An antibody Fv against molybdopterin synthase catalytic subunit 2

A tryptophan on a β-strand, surrounded by light-chain side chains, marks the site where this antibody Fv is modelled on molybdopterin synthase catalytic subunit 2 from Mycobacterium tuberculosis. All structures and outcomes described here are computed predictions, and none comes from an experiment.

Target sequence: MTQVLRAALTDQPIFLAEHEELVSHRSAGAIVGFVGMIRDRDGGRGVLRLEYSAHPSAAQVLADLVAEVAEESSGVRAVAASHRIGVLQVGEAALVAAVAADHRRAAFGTCAHLVETIKARLPVWKHQFFEDGTDEWVGSV

Starting design: VH: QVQLVQSGAEVKKPGASVKVSCKAFGYTFTDYSIHWVRQAPGQGLEWVGWISLDDAFTNYAQKFQGRVTMTRDTSISTAYMELSRLRSDDTAVYYCARHDYIDRKSDIWGQGTMVTVSS VL: DIQMTQSPSSVSASVGDRVTIACRASESIDWFLNWYQQRPGKAPQLLIYAIDTLESGVPSRFSGSGSGTDFTLTINSLQPEDFATYYCQQSLKSPYTFGGGTKLEIK

In silico complex, binder last:
């Protein structure tokens, strides 16, 4: 059975290397990781401040989503994912995922599915504040 | 003890300015924002604006743009709201409230500061 | 600006009654809906956030429901301390507007 080694919603910085180490297994033939990064520009406007808000259920939803993907997987040894909340700096990671599998096809496929499932269903919202004093919301995307 | 303590009541003439203070106790001041909300006598709540306490980013309701300035002094855990060119319809109780970015809620409120504007 | 409309503006009820207060947003606000209680002469107090999540220390007789644009606060088995004014607020985008309030009075 695929092990879920982390499914964390946190206001502390998150790192891909830590998640890759966490899922490492001497019998795993491949590790695939993903990092969703905060960019310094959006639509030609400079971003001054970025926040992630989270529905009170978000931590449990993340745990359930990661477990669901793990249960559906084949040839996968372990998965780990974290999503950042609170105030983020440009260049920080918003989402990190890592998958260890028997071979690379399973690792790539499961990591892609895990990331897309989280992005589609985790109840978090990105709130961007721009240099011109305006702000915009981007839900779940 | 988590609380917000505001400065005392003010009586002002039309055209003057008022500066209300809001001092935080019992929590890490810069982990939150402060929202300012007013309530005219016998009326409902009206949102004025907010300030982020970590970087002093501000956002004001359009109605107050150009007349309101929100600031903070992190060394004494205090936020301020200054309202200029006062008019009689600015008579209200002004509240500060701690706002949680993640949950999007205002969970701790100051006691309110009455500002009376009269000729 | 997002307009928040509360109804009714006032209601008279007795201790033990069930009361329902409605709040409507002029556009979808997802889960960004809060409820506050204000007793006479006091600052507002948070009751509910994210539509239906009770703030710590709030009695279970309070509940929230709704989605999108239509939201409801329900108070089951009213207590003497529940006679107050209740406000909804959207917390999606600035200005973070409040409803007009609902005054709950003892009958």
């Amino acid at each position: 059975m695929t092990q879920v080694l982390r499914a964390a919603l946190t206001d502390q910085p998150i790192f891909l290397a830590e998640h890759e180490e966490l899922v490492s297994h001497r019998s795993a033939g491949a590790i695939v990781g993903f990092v969703g990064m905060i960019r310094d520009r959006d639509g030609g406007r400079g971003v001054l401040r970025l926040e992630y808000s989270a529905h009170p259920s978000a931590a449990q939803v993340l745990a359930d989503l990661v477990a669901e993907v793990a249960e559906e997987s084949s040839g996968v040894r372990a998965v780990a994912a974290s999503h950042r909340i609170g105030v983020l700096q440009v260049g920080e990671a918003a989402l990190v995922a890592a998958v260890a599998a028997d071979h690379r096809r399973a690792a790539f496929g499961t990591c892609a599915h895990l990331v897309e499932t989280i992005k589609a269903r985790l109840p978090v919202w990105k709130h961007q504040f721009f240099e011109d004093g305006t702000d915009e919301w981007v839900g779940s995307v | 003890q988590v609380q917000l303590v505001q400065s005392g009541a003010e009586v002002k003439k039309p055209g003057a300015s008022v500066k209300v203070s809001c001092k935080a106790f019992g929590y890490t001041f810069t982990d939150y924002s402060i929202h300012w909300v007013r309530q005219a006598p016998g009326q409902g709540l009206e949102w004025v604006g907010w300030i982020s306490l970590d970087d002093a980013f501000t956002n004001y309701a359009q109605k107050f743009q150009g007349r309101v300035t929100m600031t903070r002094d992190t060394s004494i855990s205090t936020a301020y709201m200054e309202l200029s060119r006062l008019r009689s319809d600015d008579t209200a109780v002004y509240y500060c409230a701690r706002h949680d970015y993640i949950d999007r809620k205002s969970d701790i409120w100051g006691q309110g500061t009455m500002v009376t504007v009269s000729s | 600006d997002i307009q928040m409309t509360q109804s009714p503006s006032s209601v008279s009820a007795s201790v033990g009654d069930r009361v329902t207060i409605a709040c409507r947003a002029s556009e979808s606000i997802d889960w960004f809906l809060n409820w506050y209680q204000q007793r006479p002469g006091k600052a507002p107090q948070l009751l509910i956030y994210a539509i239906d999540t009770l703030e710590s220390g709030v009695p279970s007789r309070f509940s929230g429901s709704g989605s999108g644009t239509d939201f409801t606060l329900t108070i089951n088995s009213l207590q003497p301390e529940d006679f107050a004014t209740y406000y909804c607020q959207q917390s999606l985008k600035s200005p973070y507007t409040f409803g007009g309030g609902t005054k709950l009075e003892i009958k």

Numbering runs sequentially along each chain and follows no antibody scheme. The tryptophan, target Trp125, meets light-chain Asp30, Trp31, Phe32 and Leu92. Heavy-chain CDR-H3 lies along target Glu51 to Ala54 and reaches the loop from Ile85 to Val87, CDR-H2 covers target Leu48, Arg49 and Phe129, and light-chain CDR-L2 rests on target Pro56. Each mutant is made from and compared with the reference, the best design so far.

With heavy-chain Asp55Trp, predicted affinity falls. The aspartate forms a salt bridge with target Arg49, whereas the mutant cannot be placed reliably. A bulky, neutral indole is probably a poor substitute for a carboxylate beside this arginine.

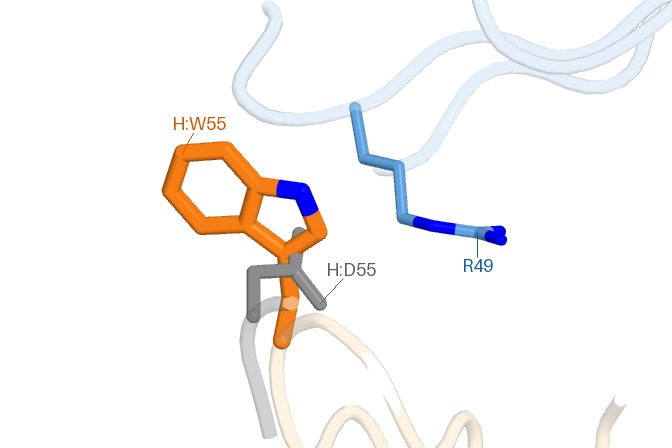
Heavy-chain Asp55Trp beside target Arg49, with the old side chain in gray, the new one in orange and the target in blue. Throughout, dashed lines are the polar contacts of just the one model drawn; the description keeps to bonds found in a majority of the models.

Heavy-chain Tyr101Glu is predicted to impair binding severely. The tyrosine lies against target Glu51 and Val87 and has a backbone hydrogen bond to Ser53; the mutant has no dependable binding geometry. Glutamate plausibly both repels Glu51 and withdraws nonpolar cover from Val87.

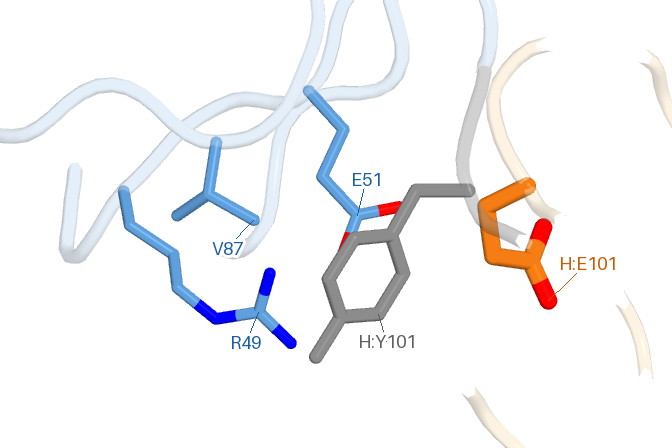
Heavy-chain Tyr101Glu with target Arg49, Glu51 and Val87.

When heavy-chain Ile102Ser is combined with light-chain Thr53Met, the modelled interface deteriorates sharply. In the reference, the isoleucine pairs its backbone with that of target Ala54 and nestles against Ile85 and Gly86, while the threonine touches target Pro56. The mutant's placement is uncertain. Loss of the isoleucine's hydrophobic bulk is a reasonable explanation, but the two changes cannot be separated.

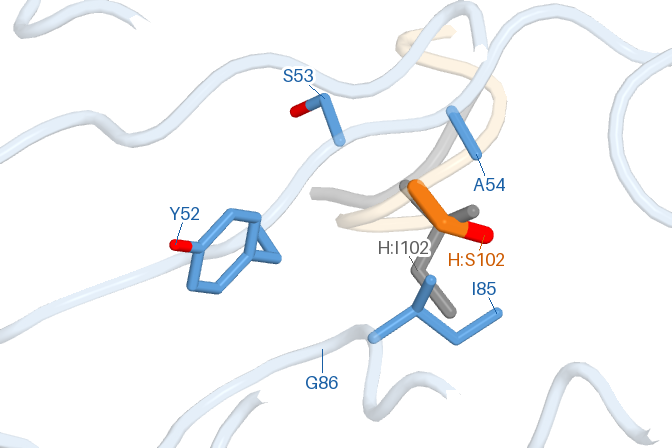
Heavy-chain Ile102Ser with target Ala54, Ile85 and Gly86.

Heavy-chain Asp103Leu raises predicted affinity, and this mutant becomes the reference. The aspartate only grazes target Ala54, whereas the leucine settles against Pro56. The nonpolar proline ring probably suits a neutral neighbour better than a carboxylate, which is costly to remove from water.

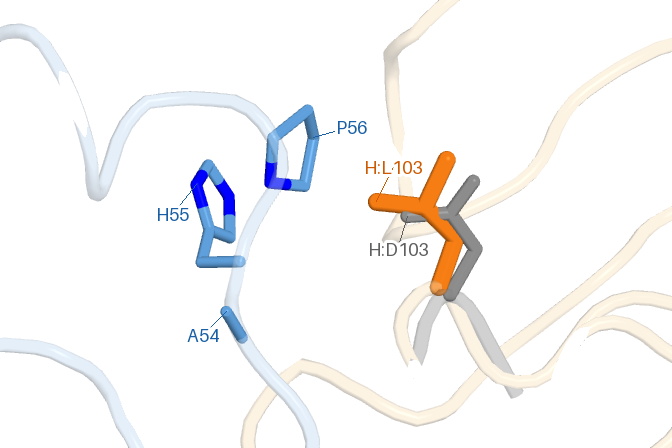
Heavy-chain Asp103Leu with target Ala54, His55 and Pro56.

Together, heavy-chain Lys105Asn and light-chain Tyr96Arg are predicted to improve binding, and both are carried forward. Neither lysine nor asparagine engages the target consistently, and the arginine gives up the tyrosine's marginal contact with target His127. The contacts do not explain the gain, and neither change can be credited alone.

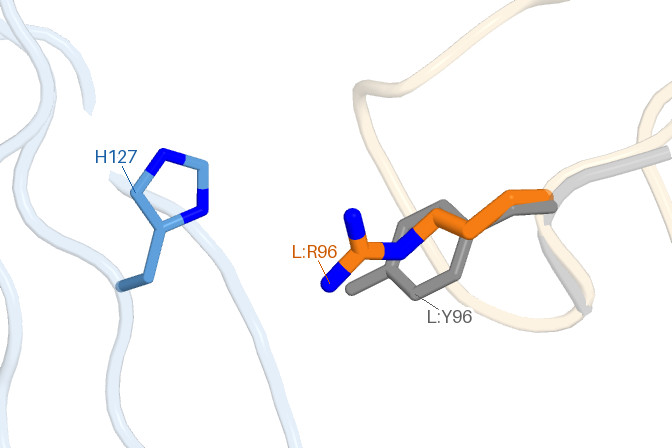
Light-chain Tyr96Arg with target His127.

Light-chain Leu92Phe leaves predicted affinity about the same, so leucine stays. Both side chains lie against target Trp125 and Trp137. The mutant adds a backbone hydrogen bond to Trp137, and heavy-chain Arg104 and light-chain Phe32 also come into contact with that tryptophan, without net benefit.

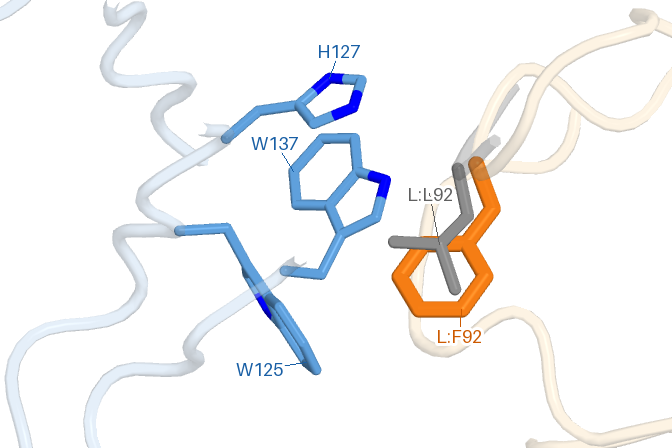
Light-chain Leu92Phe with target Trp125, His127 and Trp137.

With heavy-chain Tyr101Ile, the modelled interface improves slightly, and the change enters the reference. The tyrosine by this stage contacts only target Val87, while isoleucine reaches Glu51 as well. Taken with the glutamate mutant, this suggests that the position favours uncharged, hydrophobic bulk and does not need an aromatic ring.

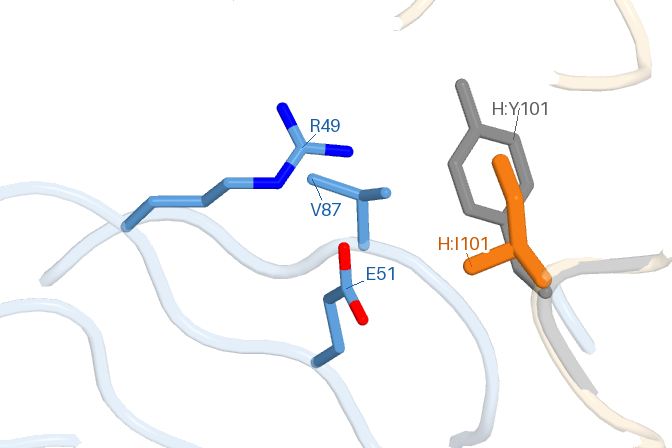
Heavy-chain Tyr101Ile with target Arg49, Glu51 and Val87.

Light-chain Trp31Glu makes predicted affinity fall steeply. The indole spans target Ser53, Ala54, His55 and Trp125, and no trustworthy arrangement emerges with glutamate. A small, charged side chain presumably cannot replace a broad ring that bridges separate segments of the target.

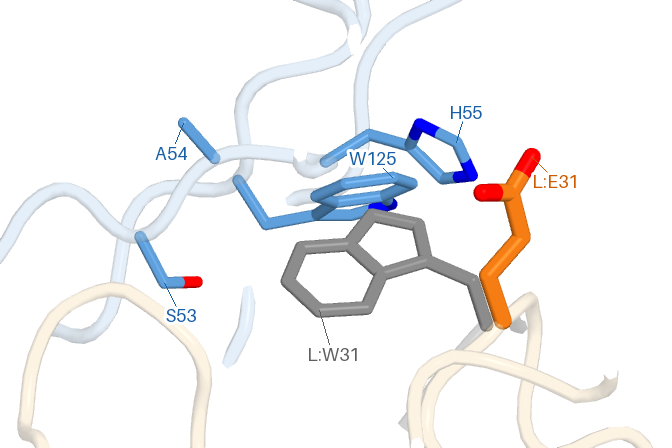
Light-chain Trp31Glu with target Ser53, Ala54, His55 and Trp125.

Light-chain Thr53Ala has little effect on predicted binding and is not retained. Threonine rests against target Pro56, which alanine scarcely reaches, while light-chain Trp31 gains contact with target Pro123 and Val124. Either the threonine contributes little or the new contacts offset its loss.

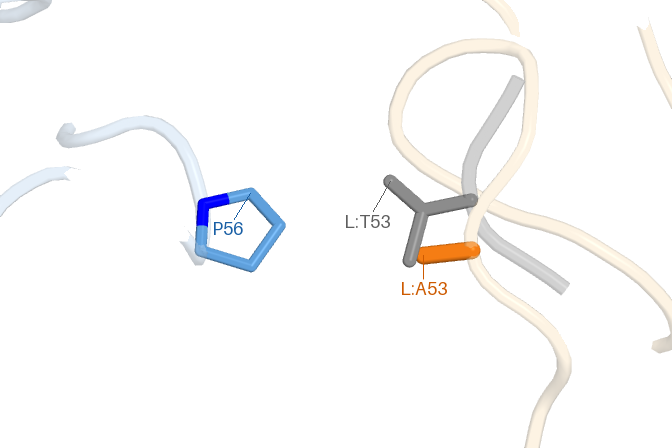
Light-chain Thr53Ala with target Pro56.

With heavy-chain Leu53Pro, predicted affinity rises slightly, and the proline is kept. Neither residue makes lasting contact with the target. Proline restricts the backbone and might steady CDR-H2, although the contacts themselves offer no explanation.

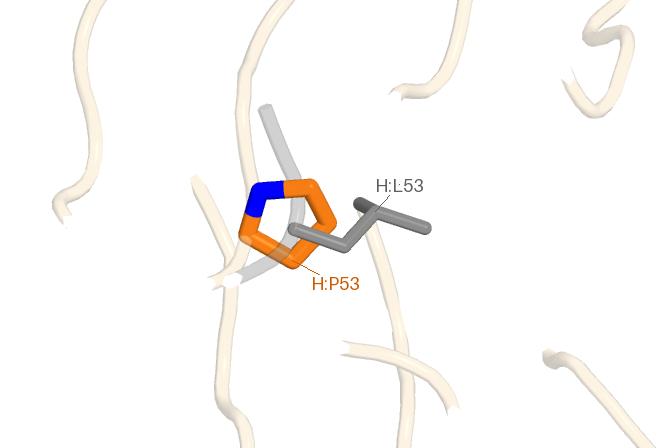
Heavy-chain Leu53Pro, with no target residue near enough to be drawn.

Pairing light-chain Phe32Tyr with light-chain Thr53Val leaves predicted affinity essentially level, and the reference stands. The phenylalanine touches target Ser53, Trp125 and His127, whereas tyrosine hydrogen-bonds to Ser53 and Trp137 and leans on the latter. Valine preserves the contact with target Pro56. Elsewhere, light-chain Asp30 shifts its packing from Trp125 to Trp137, and heavy-chain contacts with target Leu48 and His127 lapse, so gains and losses may cancel.

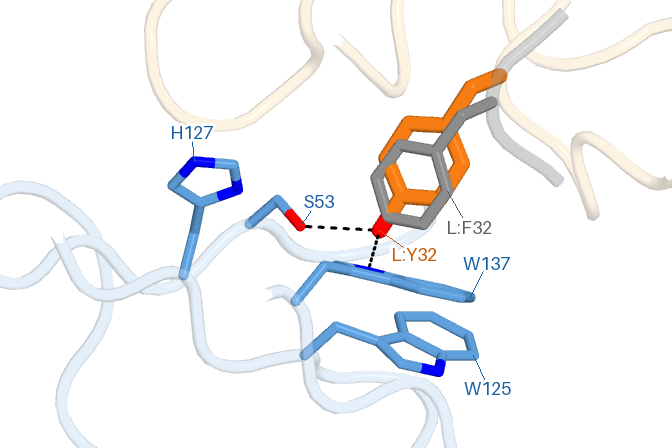
Light-chain Phe32Tyr with target Ser53, Trp125, His127 and Trp137.

Heavy-chain Phe57Tyr is predicted neither to improve nor to impair binding, and is set aside. Either ring covers target Leu48, Arg49 and Phe129. The added hydroxyl appears to be tolerated, and a hydrogen bond gained between heavy-chain Ser52 and target Arg49 brings no evident advantage.

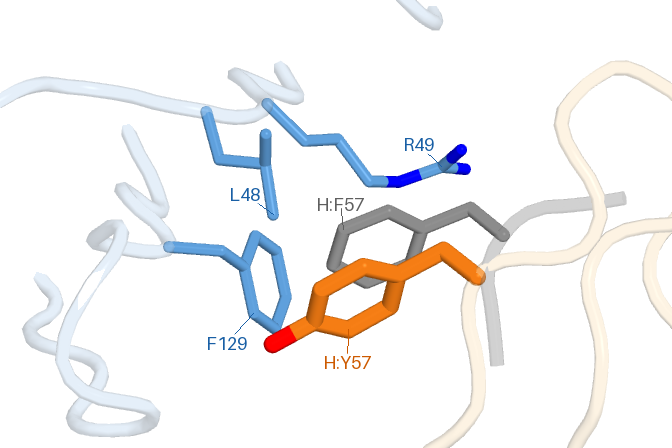
Heavy-chain Phe57Tyr with target Leu48, Arg49 and Phe129.

After heavy-chain Leu103His, the modelled interface is about as good as before, and leucine remains. Histidine keeps the contact with target Pro56. Meanwhile, light-chain Leu92 moves from target Trp137 to Trp125, and light-chain Ser94 gains a backbone hydrogen bond to target Asp135. Since leucine and histidine both reach the proline and aspartate does not, covering it may matter more than being strictly aliphatic.

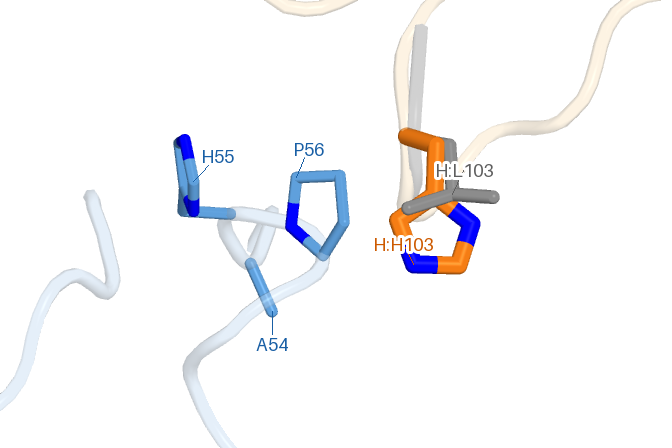
Heavy-chain Leu103His with target Ala54, His55 and Pro56.

Light-chain Phe32Leu and Ala50Asn together are predicted to impair binding greatly, and both are discarded. Leucine exchanges the ring's contacts with target Ser53, Trp125 and His127 for Trp137, while asparagine stays against Pro56 as alanine does. Heavy-chain Arg104 loses its salt bridge to target Glu51 and bonds to Ser53 instead, and light-chain Asp30 and Trp31 lose some packing. The aromatic ring may help to organise these neighbours, though the polar asparagine could also be responsible.

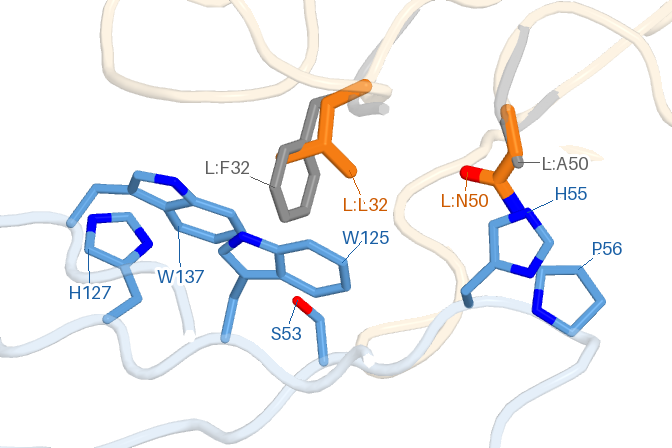
Light-chain Phe32Leu and Ala50Asn with target Ser53, Pro56, Trp125, His127 and Trp137.

With light-chain Trp31Phe, predicted affinity falls slightly, so tryptophan is retained. Phenylalanine still meets target Ala54, His55 and Trp125, but trades Ser53 for Pro123. The smaller aromatic ring seems to reproduce most of what the indole provides.

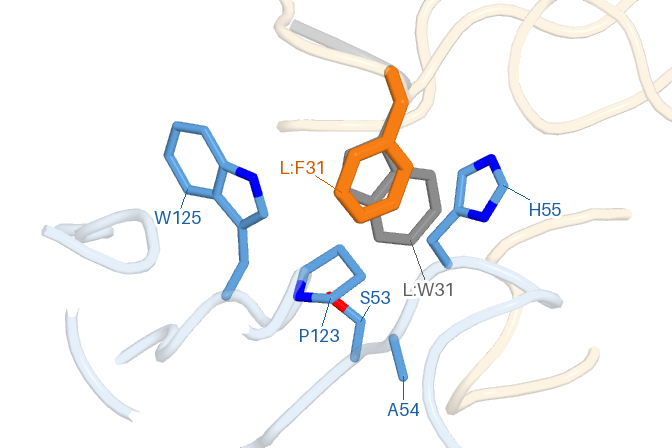
Light-chain Trp31Phe with target Ser53, Ala54, His55, Pro123 and Trp125.

Light-chain Trp31Ile causes the modelled interface to deteriorate and is not adopted. Of the indole's partners, isoleucine keeps only target His55 and Trp125. Heavy-chain CDR-H3 gains contacts with target Ser53, but its Arg104 again loses the salt bridge to Glu51. The order at this position, tryptophan, phenylalanine, isoleucine and then glutamate, suggests a preference for a broad, flat, nonpolar surface.

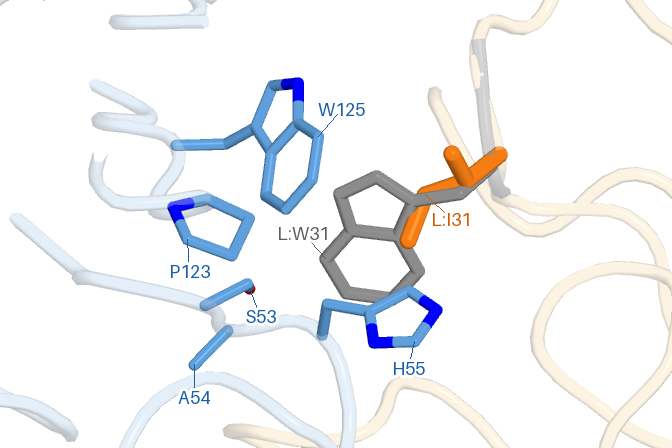
Light-chain Trp31Ile with target Ser53, Ala54, His55, Pro123 and Trp125.

Heavy-chain Phe57Met makes no appreciable difference to predicted affinity, and the reference is unchanged. Methionine covers target Leu48, Arg49 and Phe129 as the ring does, and heavy-chain Ser52 again gains a hydrogen bond to Arg49. A sizeable, mostly nonpolar side chain appears sufficient here.

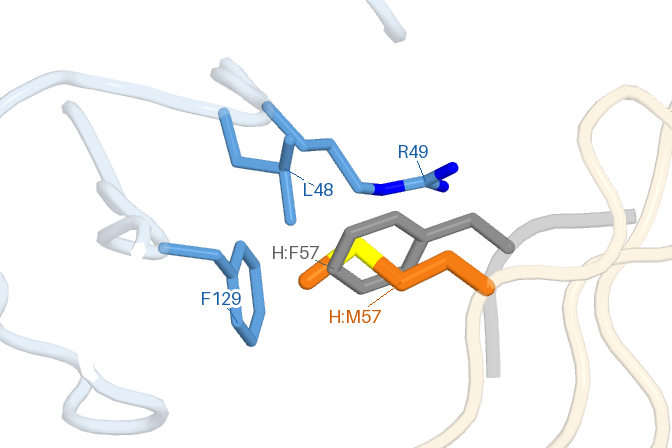
Heavy-chain Phe57Met with target Leu48, Arg49 and Phe129.

The best design overall carries heavy-chain Leu53Pro, Tyr101Ile, Asp103Leu and Lys105Asn, with light-chain Tyr96Arg. Its predicted binding is far better than that of the starting design, and its interface is modelled with moderate confidence.

Final design: VH: QVQLVQSGAEVKKPGASVKVSCKAFGYTFTDYSIHWVRQAPGQGLEWVGWISPDDAFTNYAQKFQGRVTMTRDTSISTAYMELSRLRSDDTAVYYCARHDIILRNSDIWGQGTMVTVSS VL: DIQMTQSPSSVSASVGDRVTIACRASESIDWFLNWYQQRPGKAPQLLIYAIDTLESGVPSRFSGSGSGTDFTLTINSLQPEDFATYYCQQSLKSPRTFGGGTKLEIK

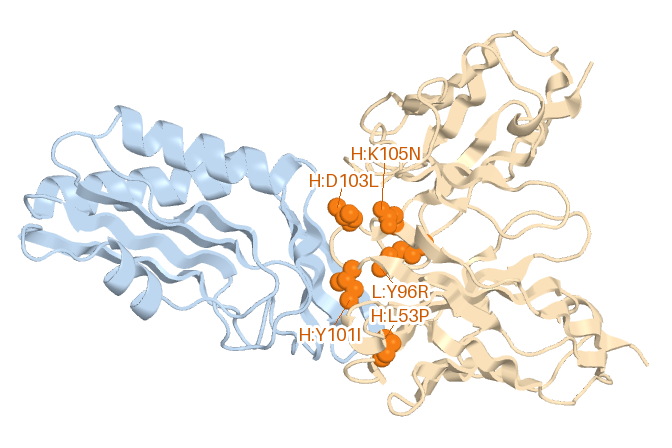
The final complex, with the target in pale blue, the binder in pale orange and side chains that differ from the start as orange spheres.

The predictions favour an interface carried by light-chain CDR-L1 and heavy-chain CDR-H3. Beside target Trp125, light-chain position 31 does best with a large aromatic residue, ideally tryptophan, and position 32 probably also needs a ring, although that evidence comes from paired changes. On the heavy chain, the preferred residues are a hydrophobic one at 101 against target Val87, probably isoleucine at 102 against Ile85, and leucine or histidine at 103 over Pro56. Charge appears useful where it has a partner, as heavy-chain Asp55 has in target Arg49 and heavy-chain Arg104 in target Glu51.

Heavy-chain position 57 and light-chain position 92 accept other bulky, largely nonpolar residues, and light-chain position 53 tolerates alanine. The predictions disfavour placing an acid beside target Glu51, replacing the partner of Arg49 with a bulky neutral residue, or stripping the aromatic cover from Trp125. Extra hydrogen bonds alone are no assurance of higher predicted affinity.